Scientist: The binder covers a surface of loops and short strands, rich in arginine and dotted with aromatic and acidic side chains, on a septal ring lytic transglycosylase RlpA family protein from Bradyrhizobium.

The target sequence is: MVVTGIVLLSLSSVAEAHRLSGSATYYGGSDRLCGRRTASGGVLNCAAMTAAQRTLPFGTVLIVQSGGRSLQVTVTDRGPFTGAFLDLSPAAASALGCRCTHRNVTATIVQMGSVA

The starting minibinder, 86 residues long, is: MDIKEFFEKVSKEIFEFIKKELKEGKYDPMIAHWRADGFVARWKLEKKGNERYLTLYIRSLEKDAKIKAKYKIDENNNITLVELKE

Computed backbone of the complex, before any changes:
């Protein structure tokens, strides 16, 4: 009995720890943020497959999925700080289907970065 | 939404984030930029001796409106407004 209860909680906890979901916005373009310094110390390369995330270590690799599309991004920046869980580079947003807000996005951690 | 409403919303989010980071001993200098709701926002956390300063910049993409707010964060993690410019 205890083993069954522990296993159920463990499986649920592991799944949530490796996956994020919600809305994804994008940044770069007409807001003039392309080329600006990122929190990781580099610059926002609007042609690269990158994202900002509030808490994941820089260098974390995510598989991002929405609407039957799937792509890989690297966390290089912090944010967004306005409700979405992920802020995509313009290239990443385009790969998801449009340079727009995507409402039903999942991101799966496939490699945890080493820089906080 | 107007710039003051956006400023209030963003300030709440940033204060929650900063308070969590400080509890975990993470208070290295940091800059972040993002775009939302017709605004561009940036915050900067700087360390100067034992004191920390948080500066929030917001500008409208559609109107000639902006806000700058600077806060001091003391040794006890109390956040006090020290500059507000509209």
């Amino acid at each position: 009995m205890v083993v069954t209860g522990i296993v159920l909680l463990s499986l649920s906890s592991v799944a949530e720890a490796h996956r994020l979901s919600g809305s994804a916005t994008y940044y770069g373009g007409s807001d003039r943020l392309c080329g600006r310094r990122t929190a990781s110390g580099g610059v926002l390369n609007c042609a690269a497959m990158t994202a900002a995330q509030r808490t994941l270590p820089f260098g974390t690799v995510l598989i991002v999925q929405s609407g039957g599309r799937s792509l890989q991004v690297t966390v290089t920046d912090r944010g967004p700080f306005t409700g979405a869980f992920l802020d995509l580079s313009p290239a990443a947003a385009s790969a998801l289907g449009c340079r727009c807000t995507h409402r039903n996005v999942t991101a799966t951690i496939v490699q945890m970065g080493s820089v906080a | 939404m107007d710039i003051k409403e956006f400023f209030e919303k963003v300030s709440k989010e940033i204060f929650e984030f900063i308070k969590k980071e400080l509890k975990e001993g993470k208070y290295d200098p940091m800059i972040a930029h993002w775009r939302a709701d017709g605004f561009v926002a940036r915050w900067k956390l700087e360390k100067k001796g034992n004191e920390r300063y948080l500066t929030l910049y917001i500008r409208s993409l559609e109107k000639d409106a902006k806000i700058k707010a600077k806060y001091k964060i003391d040794e006890n993690n109390n956040i006090t407004l020290v500059e507000l410019k509209e």

How should I read the results?

Colleague: The structures and the effects on binding are all computed, not measured, so they may be mistaken. Each step is compared with the parent sequence, meaning the best design so far.

Scientist: What do M30A, A32N and H33E do together in the binder's first strand?

Colleague: Predicted affinity is far lower. In the parent, Met30 and Ala32 rest against the target's Arg78, and His33 against its Leu33. The variant has no reliable placement, and this step cannot separate the three changes.

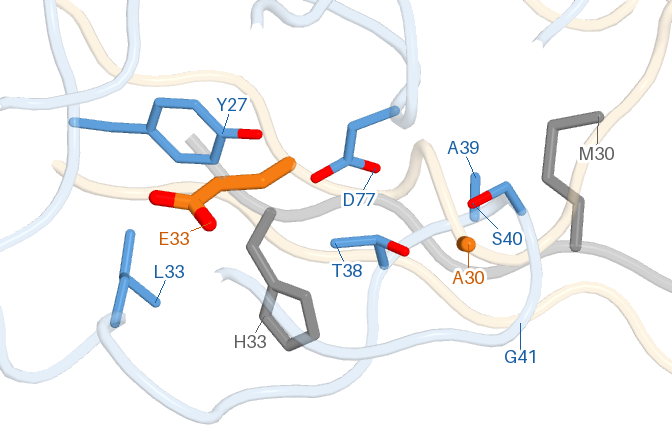
H33E and M30A laid onto the parent's pose near target Leu33, Ala39 and Asp77, with old side chains gray, new ones orange and target residues blue. Dashes in these pictures mark polar contacts in a single prediction; the text goes by what most predictions agree on, which may be fewer bonds.

Scientist: And P29Q, in the preceding loop?

Colleague: It is predicted to be neutral. Neither proline nor glutamine keeps a steady contact there. The binder's Glu13 gains a salt bridge to the target's Arg54 and its Met30 reaches the target's Ala39, without a clear benefit. The parent stays.

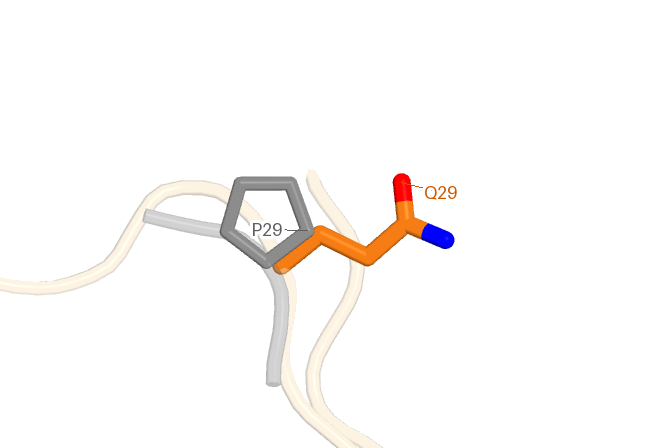
P29Q, with no target residue near enough to draw.

Scientist: What about I31V and A32N with R52Y, in the third strand?

Colleague: The combination is predicted to diminish binding, and its pose is uncertain. The parent's Ile31 only grazes the target around Arg37 and Ala39, Ala32 meets the target's Arg78, and Arg52 has no lasting partner. No single change can be blamed yet.

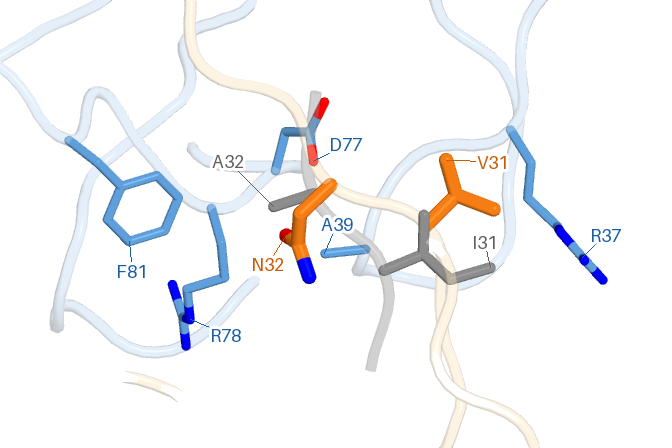
I31V and A32N beside target Arg37, Ala39, Asp77, Arg78 and Phe81.

Scientist: What does A32N do alone?

Colleague: The binder is much less likely to bind, by the model. Alanine's methyl group lies against the target's Arg78, and with asparagine no dependable pose emerges. A larger, polar group may not fit there. This change could account for both earlier losses.

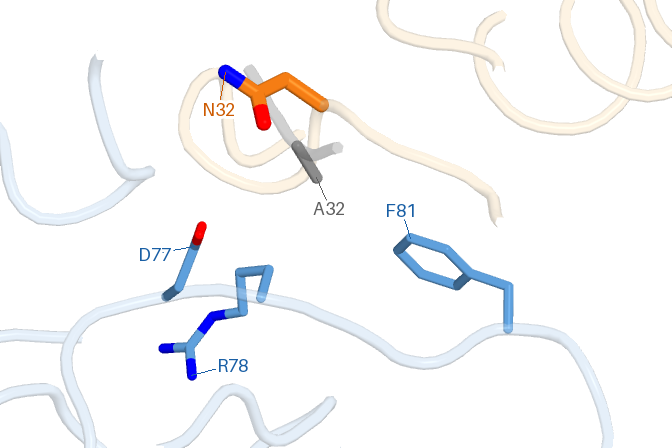
A32N near target Asp77, Arg78 and Phe81.

Scientist: And H33E alone?

Colleague: It is predicted to be strongly deleterious, and the binder's position becomes uncertain. Histidine offers a flat ring to the target's Leu33, whereas a carboxylate probably makes a poor neighbor for that hydrocarbon side chain.

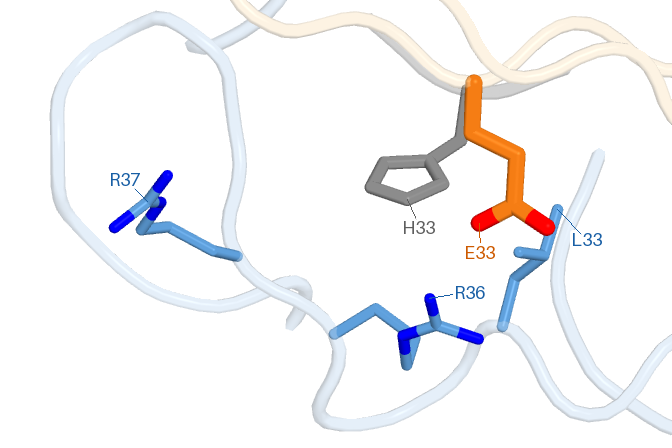
H33E laid onto the parent's pose beside target Leu33, Arg36 and Arg37.

Scientist: How does K44I fare in the second strand?

Colleague: Predicted affinity is lower, with no trustworthy pose. The binder's Lys44 has no steady hold on the target, so the contacts don't explain the loss. The starting design is still the parent.

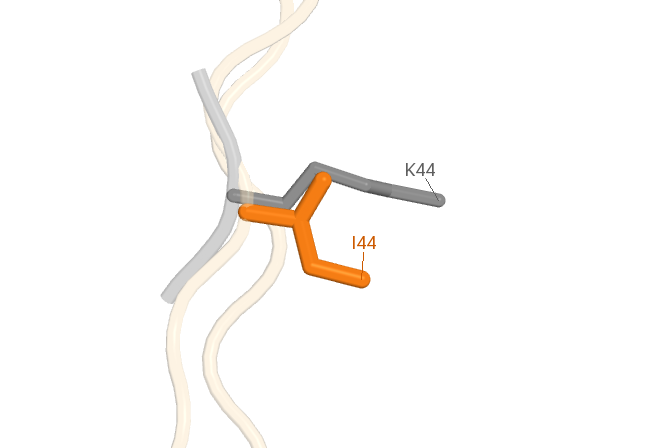
K44I, with no target residue within drawing range.

Scientist: What about W43F, next door?

Colleague: That is predicted to boost binding. Both rings sit against the target's Phe81, and the smaller one may let the surfaces settle together differently. The binder's Glu13 forms a salt bridge with the target's Arg54, while its Phe17 and Met30 reach the target's Arg78 and Ala39, respectively. Its Trp34 loses contact with the target's Thr82. W43F joins the parent sequence.

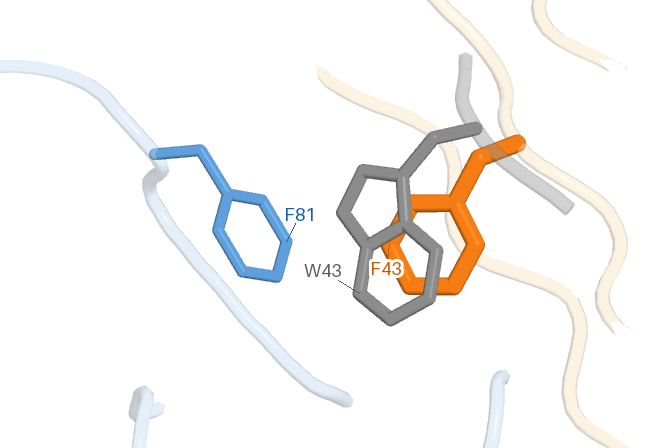
W43F beside target Phe81.

Scientist: How does A32H compare with this parent?

Colleague: Predicted affinity falls a long way, and the model finds no convincing pose. The binder's Ala32 now just brushes the target's Asp77, Arg78 and Phe81. With asparagine and histidine both disfavored, I infer that there is room for little more than a methyl group.

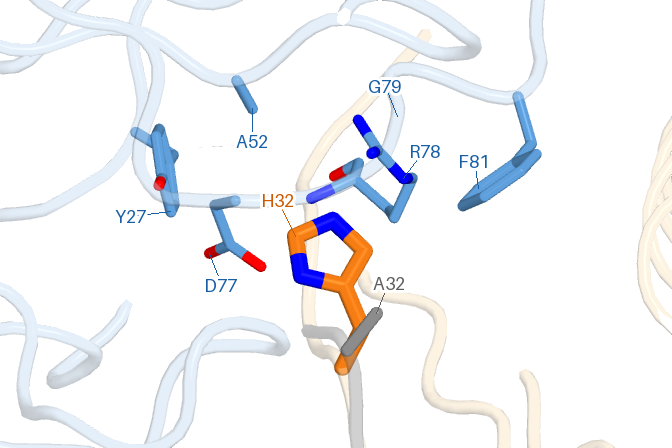
A32H among target Tyr27, Asp77, Arg78 and Phe81.

Scientist: What happens with F43E?

Colleague: It is predicted to diminish binding sharply. The binder loses a ring that lies against the target's Phe81, and its placement becomes unreliable. Burying a charge beside that aromatic side chain is probably costly.

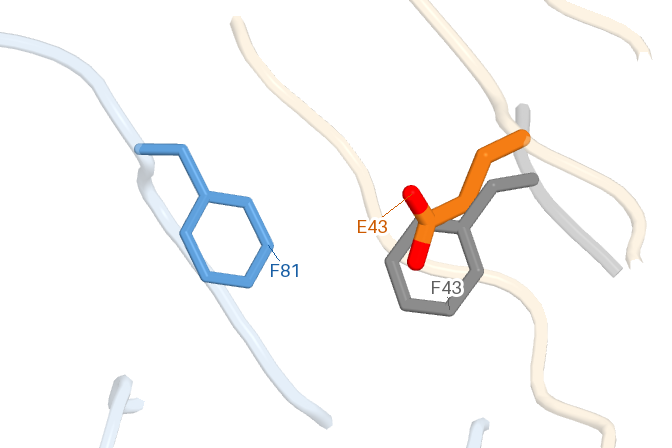
F43E next to target Phe81.

Scientist: And F17D, in the binder's first helix?

Colleague: The model makes binding far less likely and gives no settled pose. The binder's Phe17 contacts the target's Arg78 and Phe81. Aspartate might seem a match for arginine, but it is short and lacks the broad nonpolar face that appears to matter here.

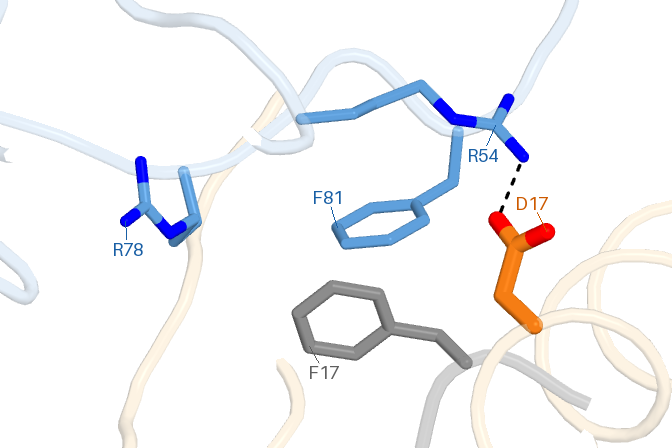
F17D near target Arg54, Arg78 and Phe81.

Scientist: What does F17L do?

Colleague: Predicted affinity is again far lower, with the pose in doubt. Leucine is hydrophobic, so that property alone seems insufficient. A flat ring can lie against both arginine and phenylalanine, and the target's Arg78 and Phe81 probably need that shape or reach.

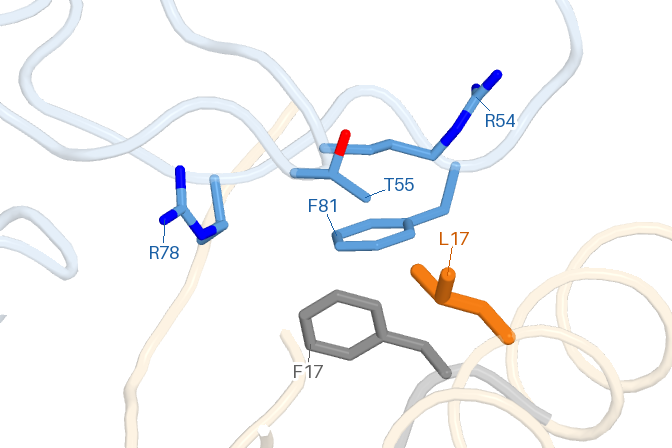
F17L near target Arg54, Thr55, Arg78 and Phe81.

Scientist: Back in the first strand, what about R35K?

Colleague: The change is predicted to be deleterious. Lysine keeps the salt bridge to the target's Asp31 and still lies against its Tyr26, but arginine's hydrogen bond to the Tyr26 backbone disappears. The forked guanidinium group can apparently serve both partners better than a single amino group.

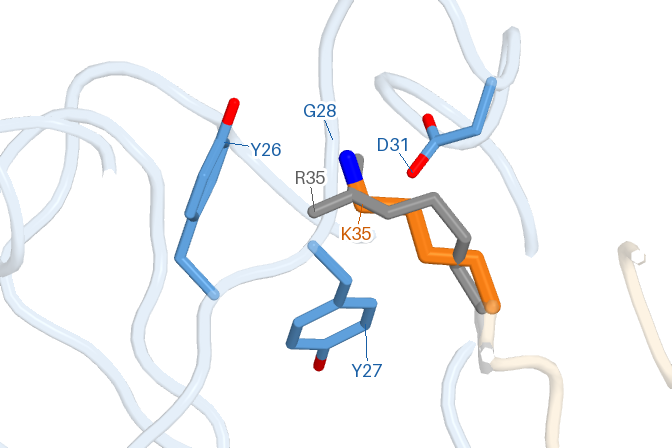
R35K with target Tyr26, Tyr27, Gly28 and Asp31.

Scientist: And W34M?

Colleague: Predicted affinity is lower. Methionine keeps tryptophan's contact with the target's Phe81 and adds one with its Thr82, which the binder's Lys9 also reaches. Extra contacts need not mean a better fit, and a flexible chain may cover Phe81 less well than a broad, rigid ring.

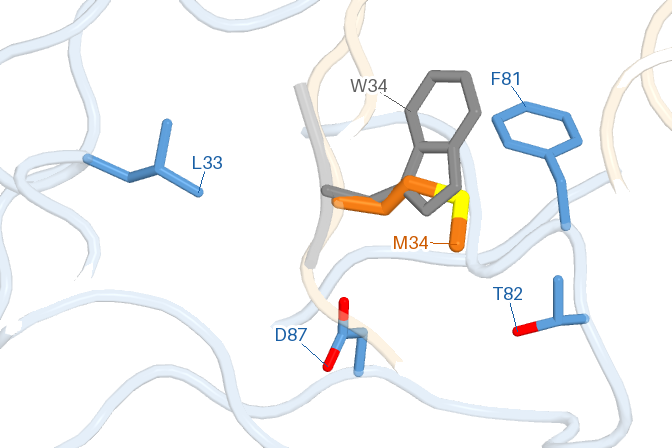
W34M near target Leu33, Phe81, Thr82 and Asp87.

Scientist: What about R59Y, in the third strand?

Colleague: This variant is less likely to bind, by the model. Both side chains hydrogen-bond to the backbone of the target's Asp31. The binder's Lys9 and Trp34 pick up the target's Thr82 and Pro80, respectively, while its Phe17 leaves the target's Arg78. That loss, or removing a positive charge near Asp31, could be responsible. The parent still carries only W43F.

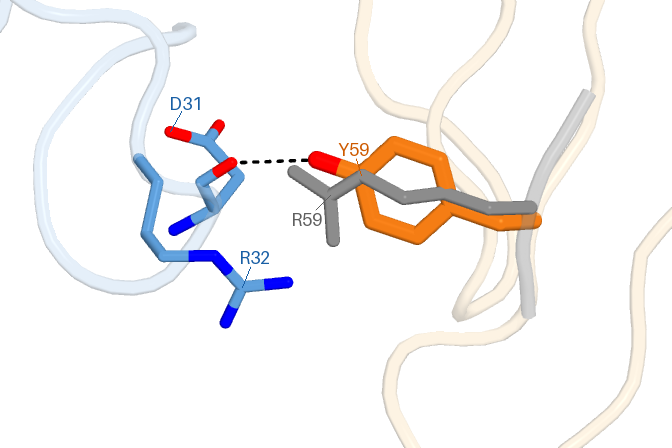
R59Y beside target Asp31 and Arg32.

Scientist: What does I31V do on its own?

Colleague: Predicted affinity is higher, so it is carried forward. Valine preserves the main-chain hydrogen bond to the target's Ala39 and now rests against its Arg37. The binder's His33 also gains a hydrogen bond to the target's Arg36. Both isoleucine and valine suit a strand, but the shorter one may let it sit closer. The earlier combination containing I31V was probably held back by A32N.

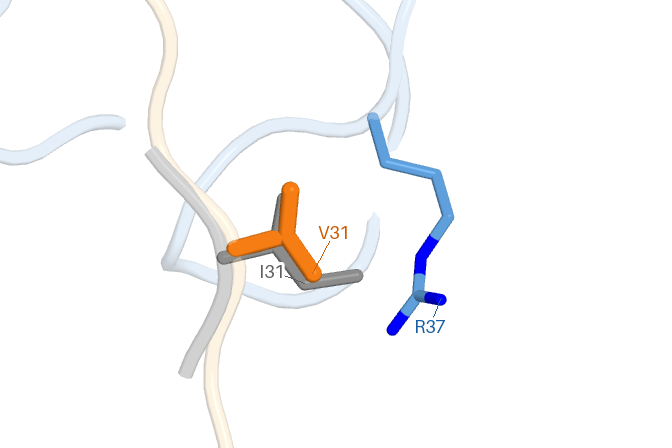
I31V beside target Arg37.

Scientist: Now V31I, H33G and A36V together?

Colleague: They are predicted to be highly deleterious, leaving no credible pose. V31I undoes the previous gain. Glycine removes the His33 side chain, which lies against the target's Leu33 and Arg36 in a parent where that residue also hydrogen-bonds to Arg36 and the Arg37 backbone. Valine adds bulk where the binder's Ala36 skims the target's Thr82. Any of these could contribute.

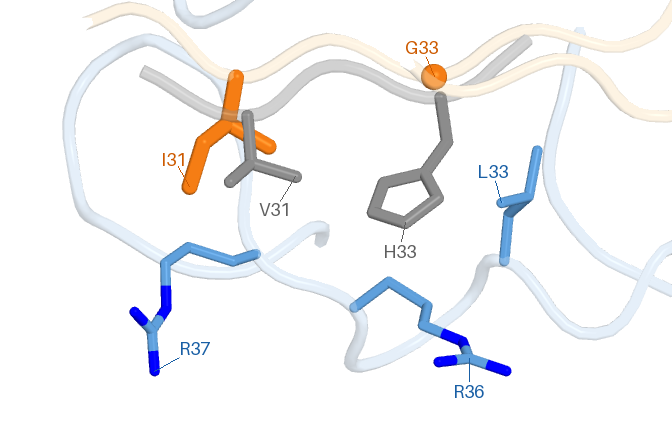
H33G and V31I near target Leu33, Arg36 and Arg37.

Scientist: And I14V in the first helix, with R42E and F43L in the second strand?

Colleague: Together they are predicted to boost binding, and all three enter the parent sequence. Val14 and Leu43 still meet the target's Phe81, with smaller side chains. Glu42 has no steady partner, but it removes a positive charge close to the target's Arg36, which plausibly eases repulsion. The binder's Met30 and Ala32 now contact the target's Arg78, while its Phe17 loses Arg78 and its His33 loses the target's Arg36. No change is isolated, so the credit belongs to the set.

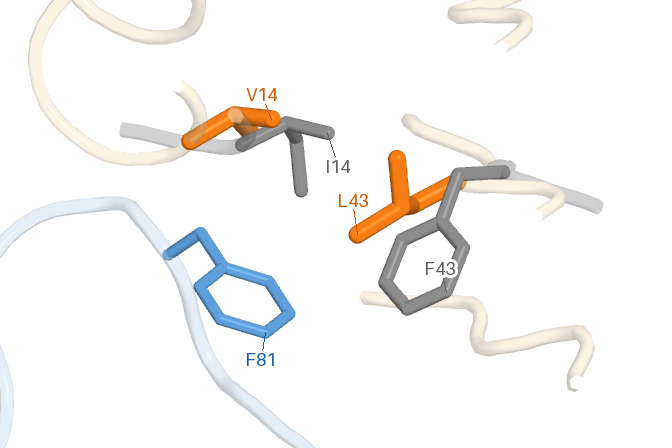
I14V and F43L around target Phe81.

Scientist: What is the effect of V31H?

Colleague: Predicted affinity is much lower. The main-chain hydrogen bond to the target's Ala39 survives, but valine's contact with its Arg37 goes. The binder's Met30 also lets go of Ala39, and its His33 loses the hydrogen bond to the Arg37 backbone. The bulkier ring seems to disturb this whole stretch of strand.

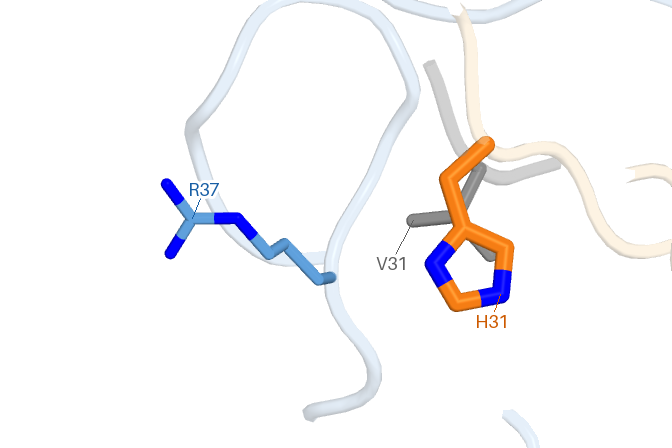
V31H next to target Arg37.

Scientist: Which design comes out best overall?

Colleague: The one that differs from the start by I14V, I31V, R42E and W43L. Its predicted affinity is far higher, and the model is confident about its interface.

Its sequence is: MDIKEFFEKVSKEVFEFIKKELKEGKYDPMVAHWRADGFVAELKLEKKGNERYLTLYIRSLEKDAKIKAKYKIDENNNITLVELKE

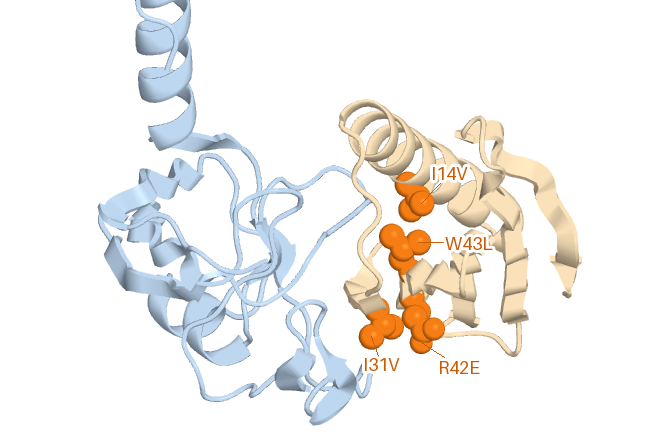
The whole final complex, with the target pale blue, the binder pale orange and side chains that differ from the start as orange spheres.

Scientist: So what does this target want from a binder?

Colleague: The predictions favor a nonpolar cradle for the target's Phe81, formed by binder positions 14, 17, 34 and 43. They prefer phenylalanine at 17 and tryptophan at 34. At 43, phenylalanine beats tryptophan, and leucine works alongside Val14 and Glu42. Beside the cradle, the binder's Glu13 pairs with the target's Arg54.

They also favor a closely fitted first strand. Valine at 31 lies against the target's Arg37 and bonds through its main chain to the target's Ala39, alanine at 32 fits by the target's Arg78, and histidine at 33 covers the target's Leu33. Around the target's Asp31, arginine is preferred at binder positions 35 and 59.

The predictions argue against acidic residues at 17, 33 and 43, against larger side chains at 31 and 32, and against giving up the rings at 17 and 34. They also favor lysine over isoleucine at 44, for reasons the contacts leave unclear. Avoiding a positive charge at 42, near the target's Arg36, may help, though that change is only seen in combination.